Biochemist: A lysine near the N terminus of hydrogen peroxide-dependent heme synthase offers both a charge and a long nonpolar stem. That enzyme is our target, and the binder is an 81-residue minibinder.

Target: MDKLSEVITNSSLTTFGGGQSGTWKVISIITIVGQPLELVQRIEIIKTKYLLDKTNYKWFLRGVTSNLRYTTKEENATLDKTPSVLDRPDYKYAALIPIKKSEEWWLLTQDERRKIFEDTSRHISYSSKFLSTIARKLYHSKDIGENFDFLTWFEFAPEHSHQFDELVNYLRNTEEWKYVTREIDIRLVRDDKDK

Starting binder: SRSALAGLSEEDLQWLVSILDNHPASRPLFWEIAEAFGELDRAGREEGIRFFEELLRRVDPDSPDARRELRRMIRYLRERL

In silico complex, binder last:
């Protein structure tokens, strides 16, 4: 079944496994708001054929990198202004930030969400100044039955940790973040001891 | 638990079936997968047919929309054999 594994690996689907295995060692898992996530020692980004070994994981978070709805794609196109450059050797730190937004948020019209997201909160405008030093990838989880709506993955050099903290602190104090009902802040360091 | 398709656990298959049955907005992901199989050689396309046939066997029989889309994906791959 190497073909199925190859197809899955090259698809937009990504799985983050939290447990005892993975190249990313957990520095911290902090609940910003809402229900906690079980503490784990490592996270694996699972896109390979070894999906059979589930005993090393306490939880999975899944998301897709492409917009699965045309309307949602238009909204997310305003989120992804700059190409993401991941897997740089000097970017030894990472963050995984799962977010759920309230039912009230999803009952808004697209125009209302856009006004809150950018006109009031300046999410894109503020974040754009960090994209040269912080690599970012957005995953959508809502339309595949997951408990979070978004997973955002960040990689950066250790000397840029302050810039990452500045980014997330700003976002957490925006009007948009009043609609966030669950957020977990997971900090990671690359530790390739399986290699 | 072994699946009929080596490389996927029973839990993975149940998850894929659940999103097909309950989240119609997920269908573009499955078409992405079908098209990726379509770009492979004949053995790969045959494996894709088996994958979608396994999903079809498992989805809710009272879910005609999901079943119809799966049959379209299987036909897509068969036409490319």

How do they meet?

Structural biologist: That lysine, Lys3, shares a target helix with Leu4 and Val7, and binder Phe37 lies against all of them. Binder Trp15 reaches target Leu13, Arg62 and Ile144. Every structure and binding outcome here is calculated by a model rather than measured.

Biochemist: What do the binder mutations Arg2Pro, Ile19Val and Ala36Leu do?

Structural biologist: They bring a large predicted gain and become the running best. In helix 2, Leu36 keeps alanine's contact with target Val7 and extends to Ser11, plausibly covering more surface. Val19 still meets target Ile144, now joined by binder His23, while position 2 makes no lasting contact either way. The credit cannot be divided.

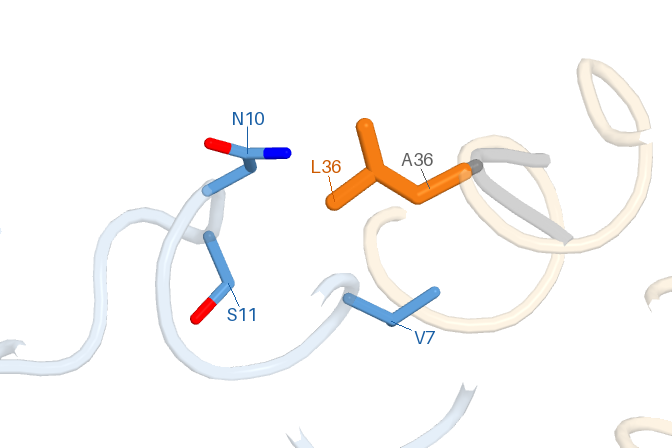
Ala36Leu beside target Val7, Asn10 and Ser11, with the old side chain gray, the new orange and target residues blue. Throughout, dashed lines are the polar contacts of just the one model drawn; the text goes by what most predictions agree on, which may be fewer bonds.

Biochemist: On that background, what about Glu11Val, Glu32Ser and Phe51Ile?

Structural biologist: The predicted loss is large, with no reliable binding arrangement. In the running best, Glu11 lies against target Lys54, Glu32 hydrogen-bonds to target Ser12, and Phe51 in helix 3 covers target Leu4. The smaller replacements may fall short of those partners.

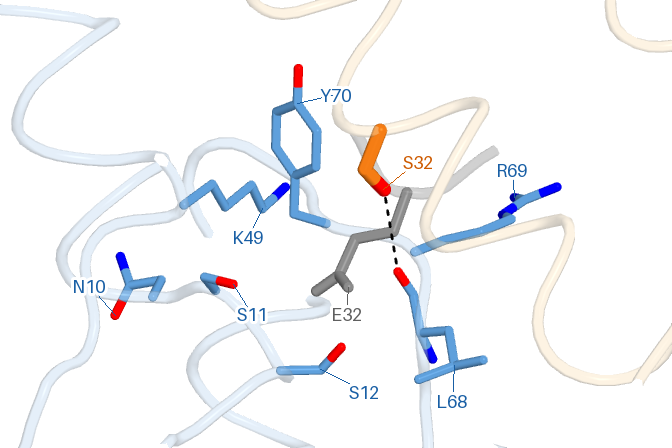
Glu32Ser near target Ser11, Ser12 and Leu68.

Biochemist: And Leu36Tyr with Gly44Glu?

Structural biologist: That pair is predicted to destabilize the complex. Tyr36 adds a hydrogen bond to the target's Asn10 backbone, and Glu44 forms a salt bridge with Lys3, which glycine only grazed. However, binder Glu32 stops packing against target Ser11 and Ser12, so the larger ring may disturb its neighbor.

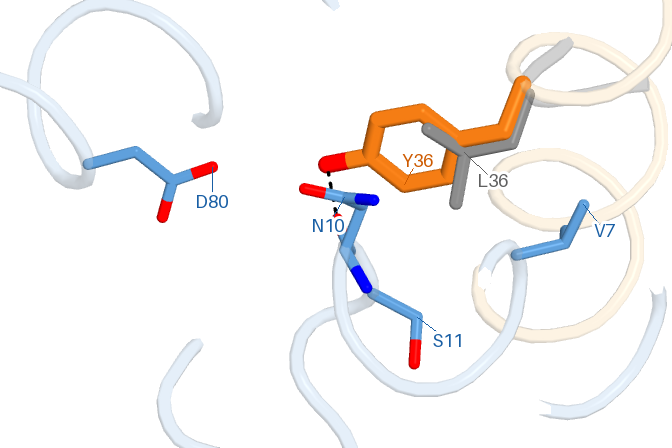
Leu36Tyr near target Val7, Asn10 and Ser11, with the old binder overlaid on the new pose.

Biochemist: How do Val19Phe and His23Ser fare?

Structural biologist: They give a large predicted loss and no trustworthy pose. Val19 in helix 1 and His23 in the following loop both rest on target Ile144, with His23 also touching Gly145. Phenylalanine might crowd that loop, while serine might leave it uncovered.

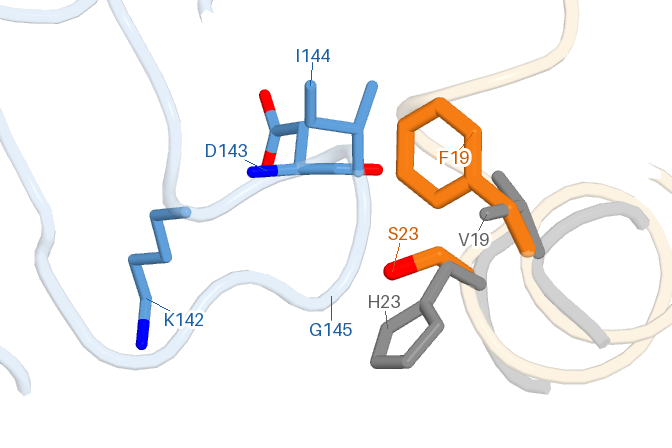
His23Ser and Val19Phe near target Ile144 and Gly145, overlaid on the earlier pose.

Biochemist: What happens with Trp15Asp, Asp41Tyr and Phe51Met?

Structural biologist: They are predicted to destabilize the complex severely, and the binder cannot be placed confidently. Aspartate is a small, charged substitute for the helix 1 ring spanning target Leu13, Arg62 and Ile144. Tyrosine cannot make Asp41's salt bridge to target Lys3, and methionine removes the ring from Leu4. Any of these could matter.

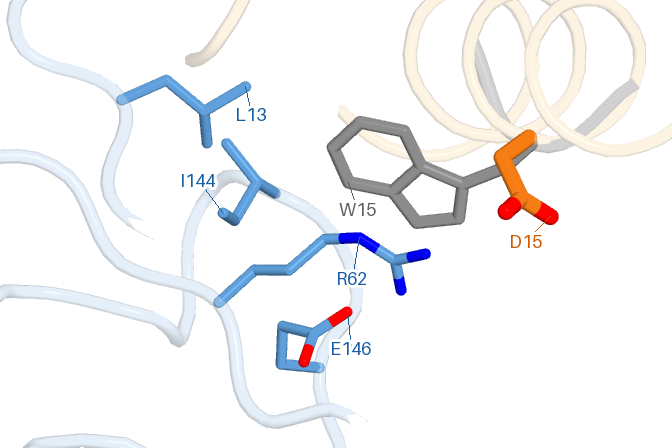
Trp15Asp near target Leu13, Arg62 and Ile144, overlaid on the earlier pose.

Biochemist: What about Ala6Val and Leu8Ile?

Structural biologist: This design is predicted to stabilize the complex and becomes the running best. In the binder's opening loop, Val6 leans on target Asp2, which alanine hardly reached, and Ile8 keeps leucine's contact with Leu4. Binder Asp12 also gains contact with target Tyr50 and a salt bridge to Arg62. The branched side chains may seat the loop better.

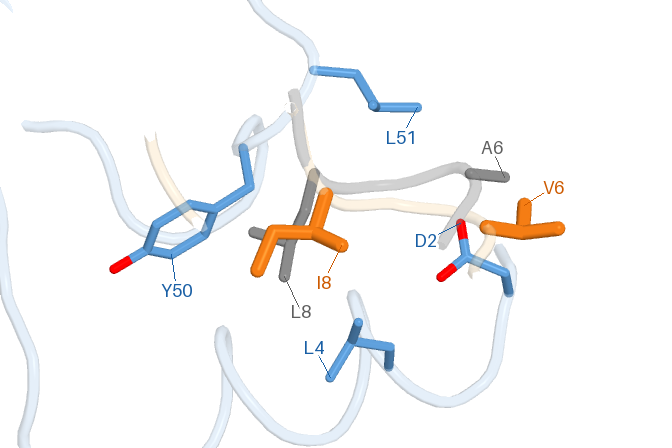
Leu8Ile and Ala6Val beside target Asp2, Leu4, Tyr50 and Leu51.

Biochemist: Then Glu32Arg, Leu40Val and Glu47Trp?

Structural biologist: A large predicted loss follows, without a dependable pose. Arginine reverses the charge of the residue that hydrogen-bonds to target Ser12. Leu40 and Glu47 both lie against target Lys3, so shortening one and enlarging the other may spoil that fit, despite removing Glu47's like charge near target Asp2.

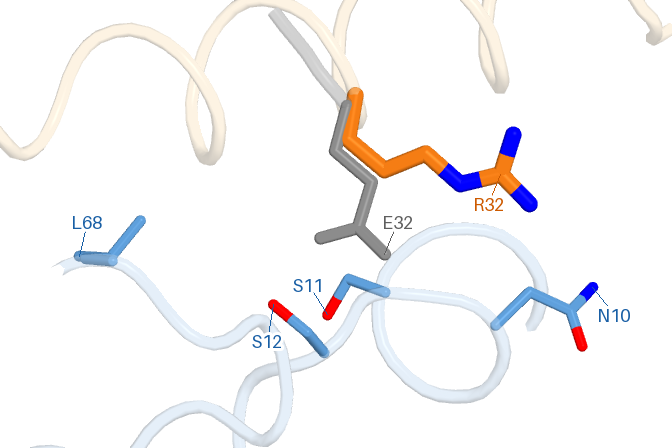
Glu32Arg near target Asn10, Ser11, Ser12 and Leu68.

Biochemist: How about Asp12Glu, Leu16Phe and Tyr76Phe?

Structural biologist: These yield a predicted gain and carry forward as the running best. In helix 1, Phe16 reaches the target's Ile8 and Leu13, where leucine had no consistent contact. Glu12 gives up aspartate's salt bridges to target Lys54 and Arg62, keeps Tyr50 and adds Leu51. Position 76, in helix 4, has no steady partner before or after. Extra nonpolar contact may outweigh the lost charge pairs.

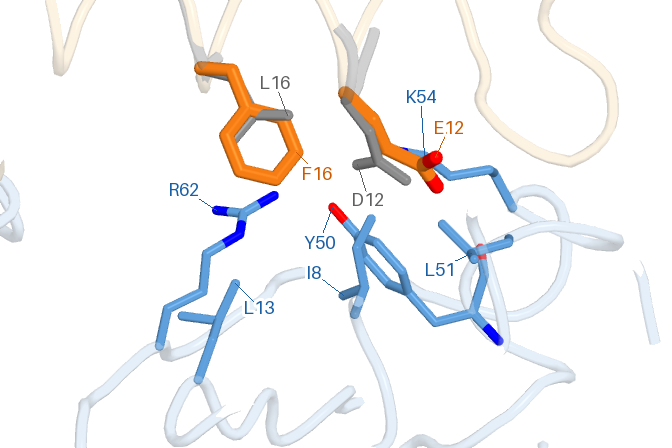
Asp12Glu and Leu16Phe beside target Ile8, Leu13, Tyr50 and Leu51.

Biochemist: What comes of Val6Trp, Gly44Ala and Phe51Met?

Structural biologist: Together they are predicted to destabilize the complex greatly. Trp6 presses on target Leu4, which valine now only brushes, Met51 stays on Leu4, and Ala44 meets Lys3. But binder Phe16 loses target Leu13, Leu40 loses Lys3, and Glu47 loses a hydrogen bond to the Leu4 backbone. Added bulk may shift the target helix.

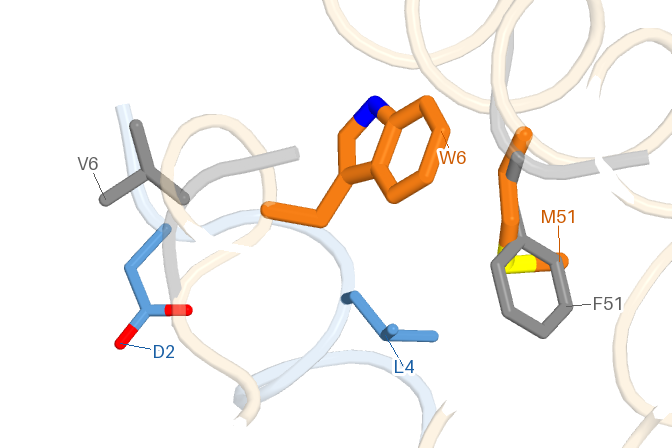
Val6Trp and Phe51Met beside target Asp2 and Leu4.

Biochemist: And Val6Ala, Val19Gly and Leu29Trp?

Structural biologist: The result is a large predicted loss, with the binder docked differently. Leu29 in helix 2 sits on target Leu13 and Val64, whereas Trp29 lands on Ser127, Leu131 and Arg136. Gly19 leaves target Ile144, and Ala6 drifts toward Arg114. Tryptophan may not fit the original site, and glycine may loosen helix 1.

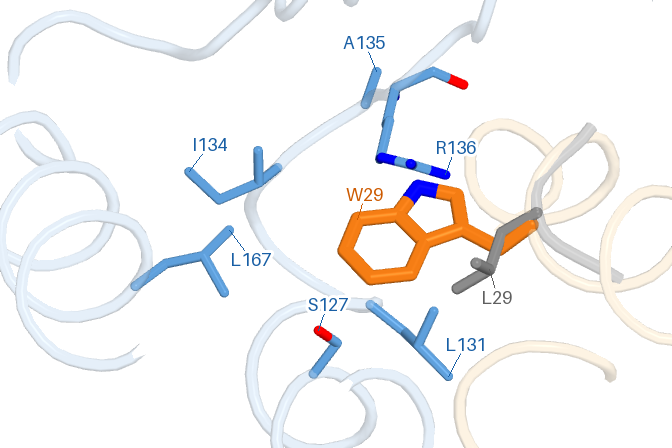
Leu29Trp near target Ser127, Leu131 and Arg136, with the old binder overlaid on the new pose.

Biochemist: What do Glu12Phe and Glu47Val do?

Structural biologist: They amount to a predicted loss. Phe12 keeps target Leu51 but loses Tyr50. Val47 still touches target Lys3 but cannot hydrogen-bond to the Leu4 backbone, and binder Phe37 slips off Lys3. Relieving the repulsion near target Asp2 apparently does not compensate.

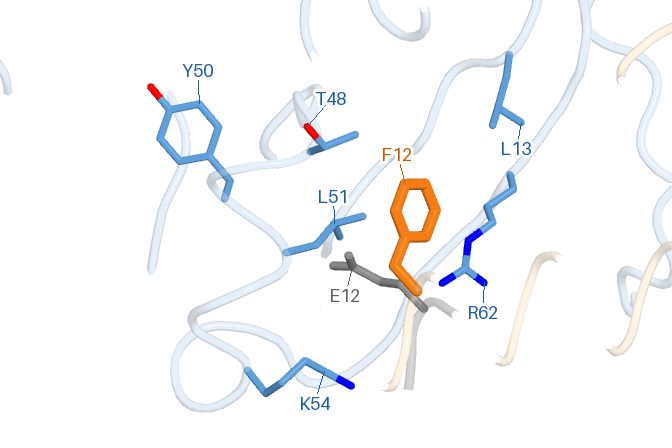
Glu12Phe near target Tyr50, Leu51 and Lys54.

Biochemist: How do Leu29Val, Leu36Val and Asp41Gln turn out?

Structural biologist: They are predicted to destabilize the complex sharply, leaving its arrangement uncertain. Valines have less reach toward target Leu13 and Val64 from position 29, and toward Val7 and Ser11 from 36; they also favor helices less. Glutamine removes the loop's charge pairing with target Lys3.

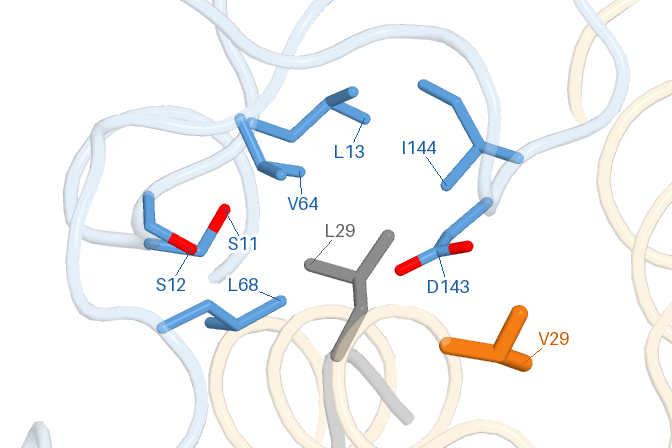
Leu29Val near target Leu13 and Val64, overlaid on the earlier pose.

Biochemist: What about Ile33Arg, Leu40Thr and Phe51Trp?

Structural biologist: The predicted loss is large, and no convincing pose emerges. Arginine puts a charge where Ile33 covers target Val7, threonine offers less nonpolar surface to Lys3, and tryptophan may be oversized for Leu4. Their effects cannot be separated.

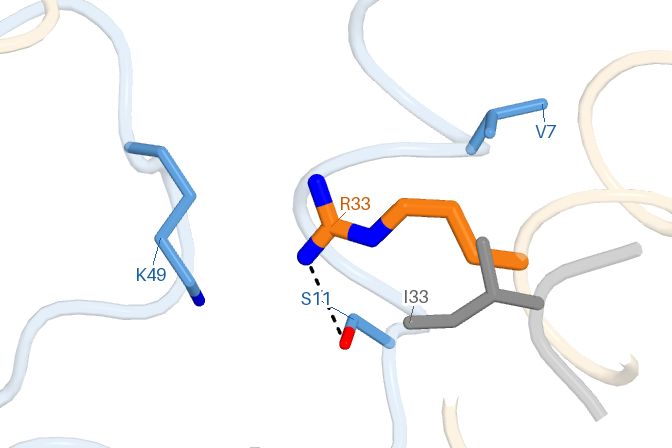
Ile33Arg near target Val7, Ser11 and Lys49.

Biochemist: And Ala25His with Glu32His?

Structural biologist: This pair brings a large predicted loss. In helix 2, His25 keeps alanine's contact with target Asp143. His32 retains glutamate's packing and its hydrogen bond to the target's Ser12 backbone, but loses the one to that side chain. Binder Trp15 also loses its hydrogen bond to target Glu146, while Gly7 gains one to Ser5. The missing bonds may contribute.

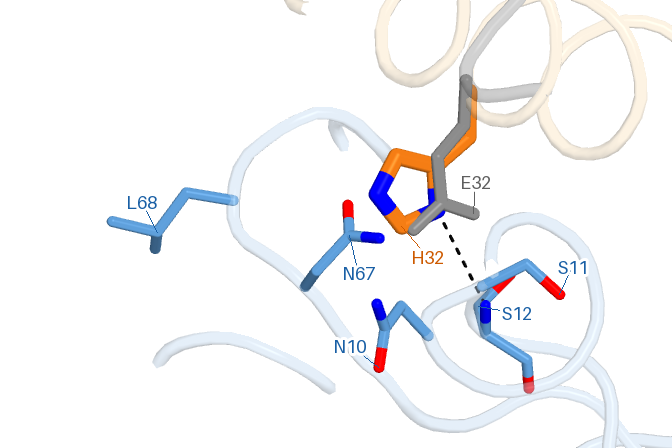
Glu32His beside target Ser11, Ser12 and Leu68.

Biochemist: What follows from Glu11Val, Leu29Ile and Leu40Phe?

Structural biologist: They are predicted to destabilize the complex substantially. Val11 still touches target Lys54, though without a complementary charge. Ile29 keeps target Val64 but loses Leu13, and Phe40 extends from Lys3 to Glu6 and Val7. These modest contact changes do not readily explain so large a drop.

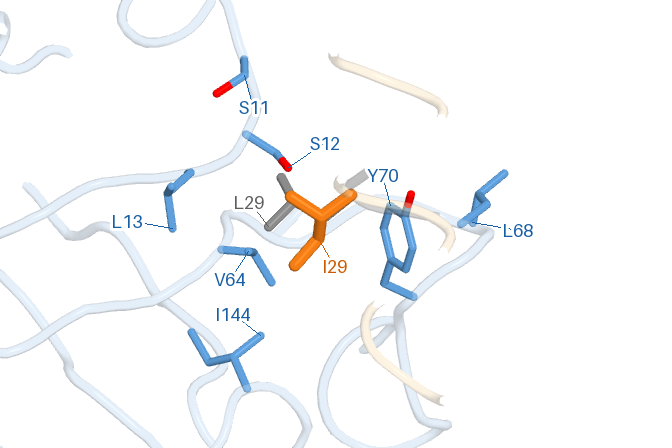
Leu29Ile near target Leu13, Val64 and Ile144.

Biochemist: How about Trp15Leu, Phe16Leu and Phe51Trp?

Structural biologist: They produce a large predicted loss and no reliable placement. The leucines remove both helix 1 rings from target Leu13, along with Trp15's capacity to hydrogen-bond to Glu146. Trp51 may also crowd target Leu4.

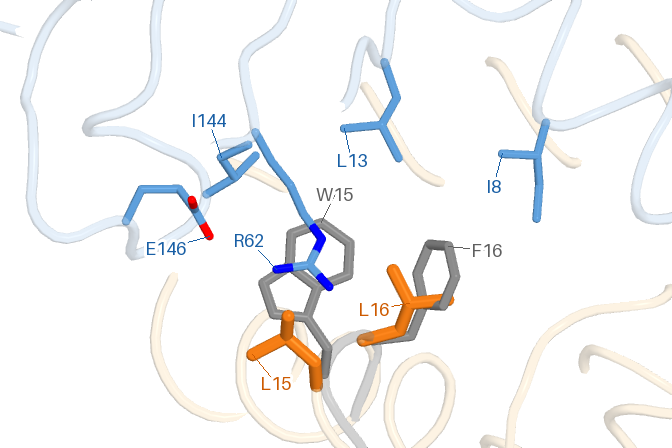
Trp15Leu and Phe16Leu near target Ile8, Leu13 and Glu146, overlaid on the earlier pose.

Biochemist: Which design is best overall?

Structural biologist: The one combining Arg2Pro, Ala6Val, Leu8Ile, Asp12Glu, Leu16Phe, Ile19Val, Ala36Leu and Tyr76Phe. It shows a large predicted gain over the start, with a confidently modelled interface.

Final binder: SPSALVGISEEELQWFVSVLDNHPASRPLFWEIAELFGELDRAGREEGIRFFEELLRRVDPDSPDARRELRRMIRFLRERL

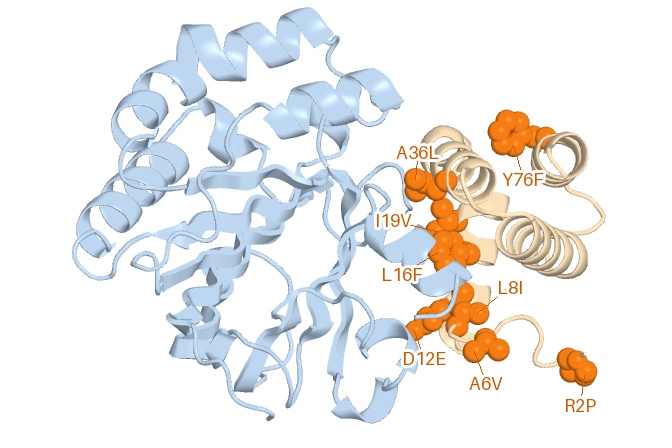
The final complex, with the target pale blue, the binder pale orange and side chains differing from the start as orange spheres.

Biochemist: So what does this target want?

Structural biologist: The predictions favor closely fitted nonpolar side chains. On the binder, that means aromatic Trp15 and Phe16 with Leu29 around target Leu13; Val19 and His23 on target Ile144; Ile33, Leu36 and Phe37 along target Val7; and Ile8 and Phe51 on target Leu4.

They also favor specific polar partners: binder Glu32 for target Ser12, Glu47 for the Leu4 backbone, and Asp41 for Lys3, with Leu40 along that lysine's stem. Binder Glu11 and Glu12 sit against target Lys54, Tyr50 and Leu51.

They disfavor bulkier rings at binder positions 6, 19, 29, 36 and 51, shortening the leucines at 29, 36 and 40, and replacing those acidic residues. Because the mutations come in groups, each preference is an inference, and an added contact alone does not ensure a predicted gain.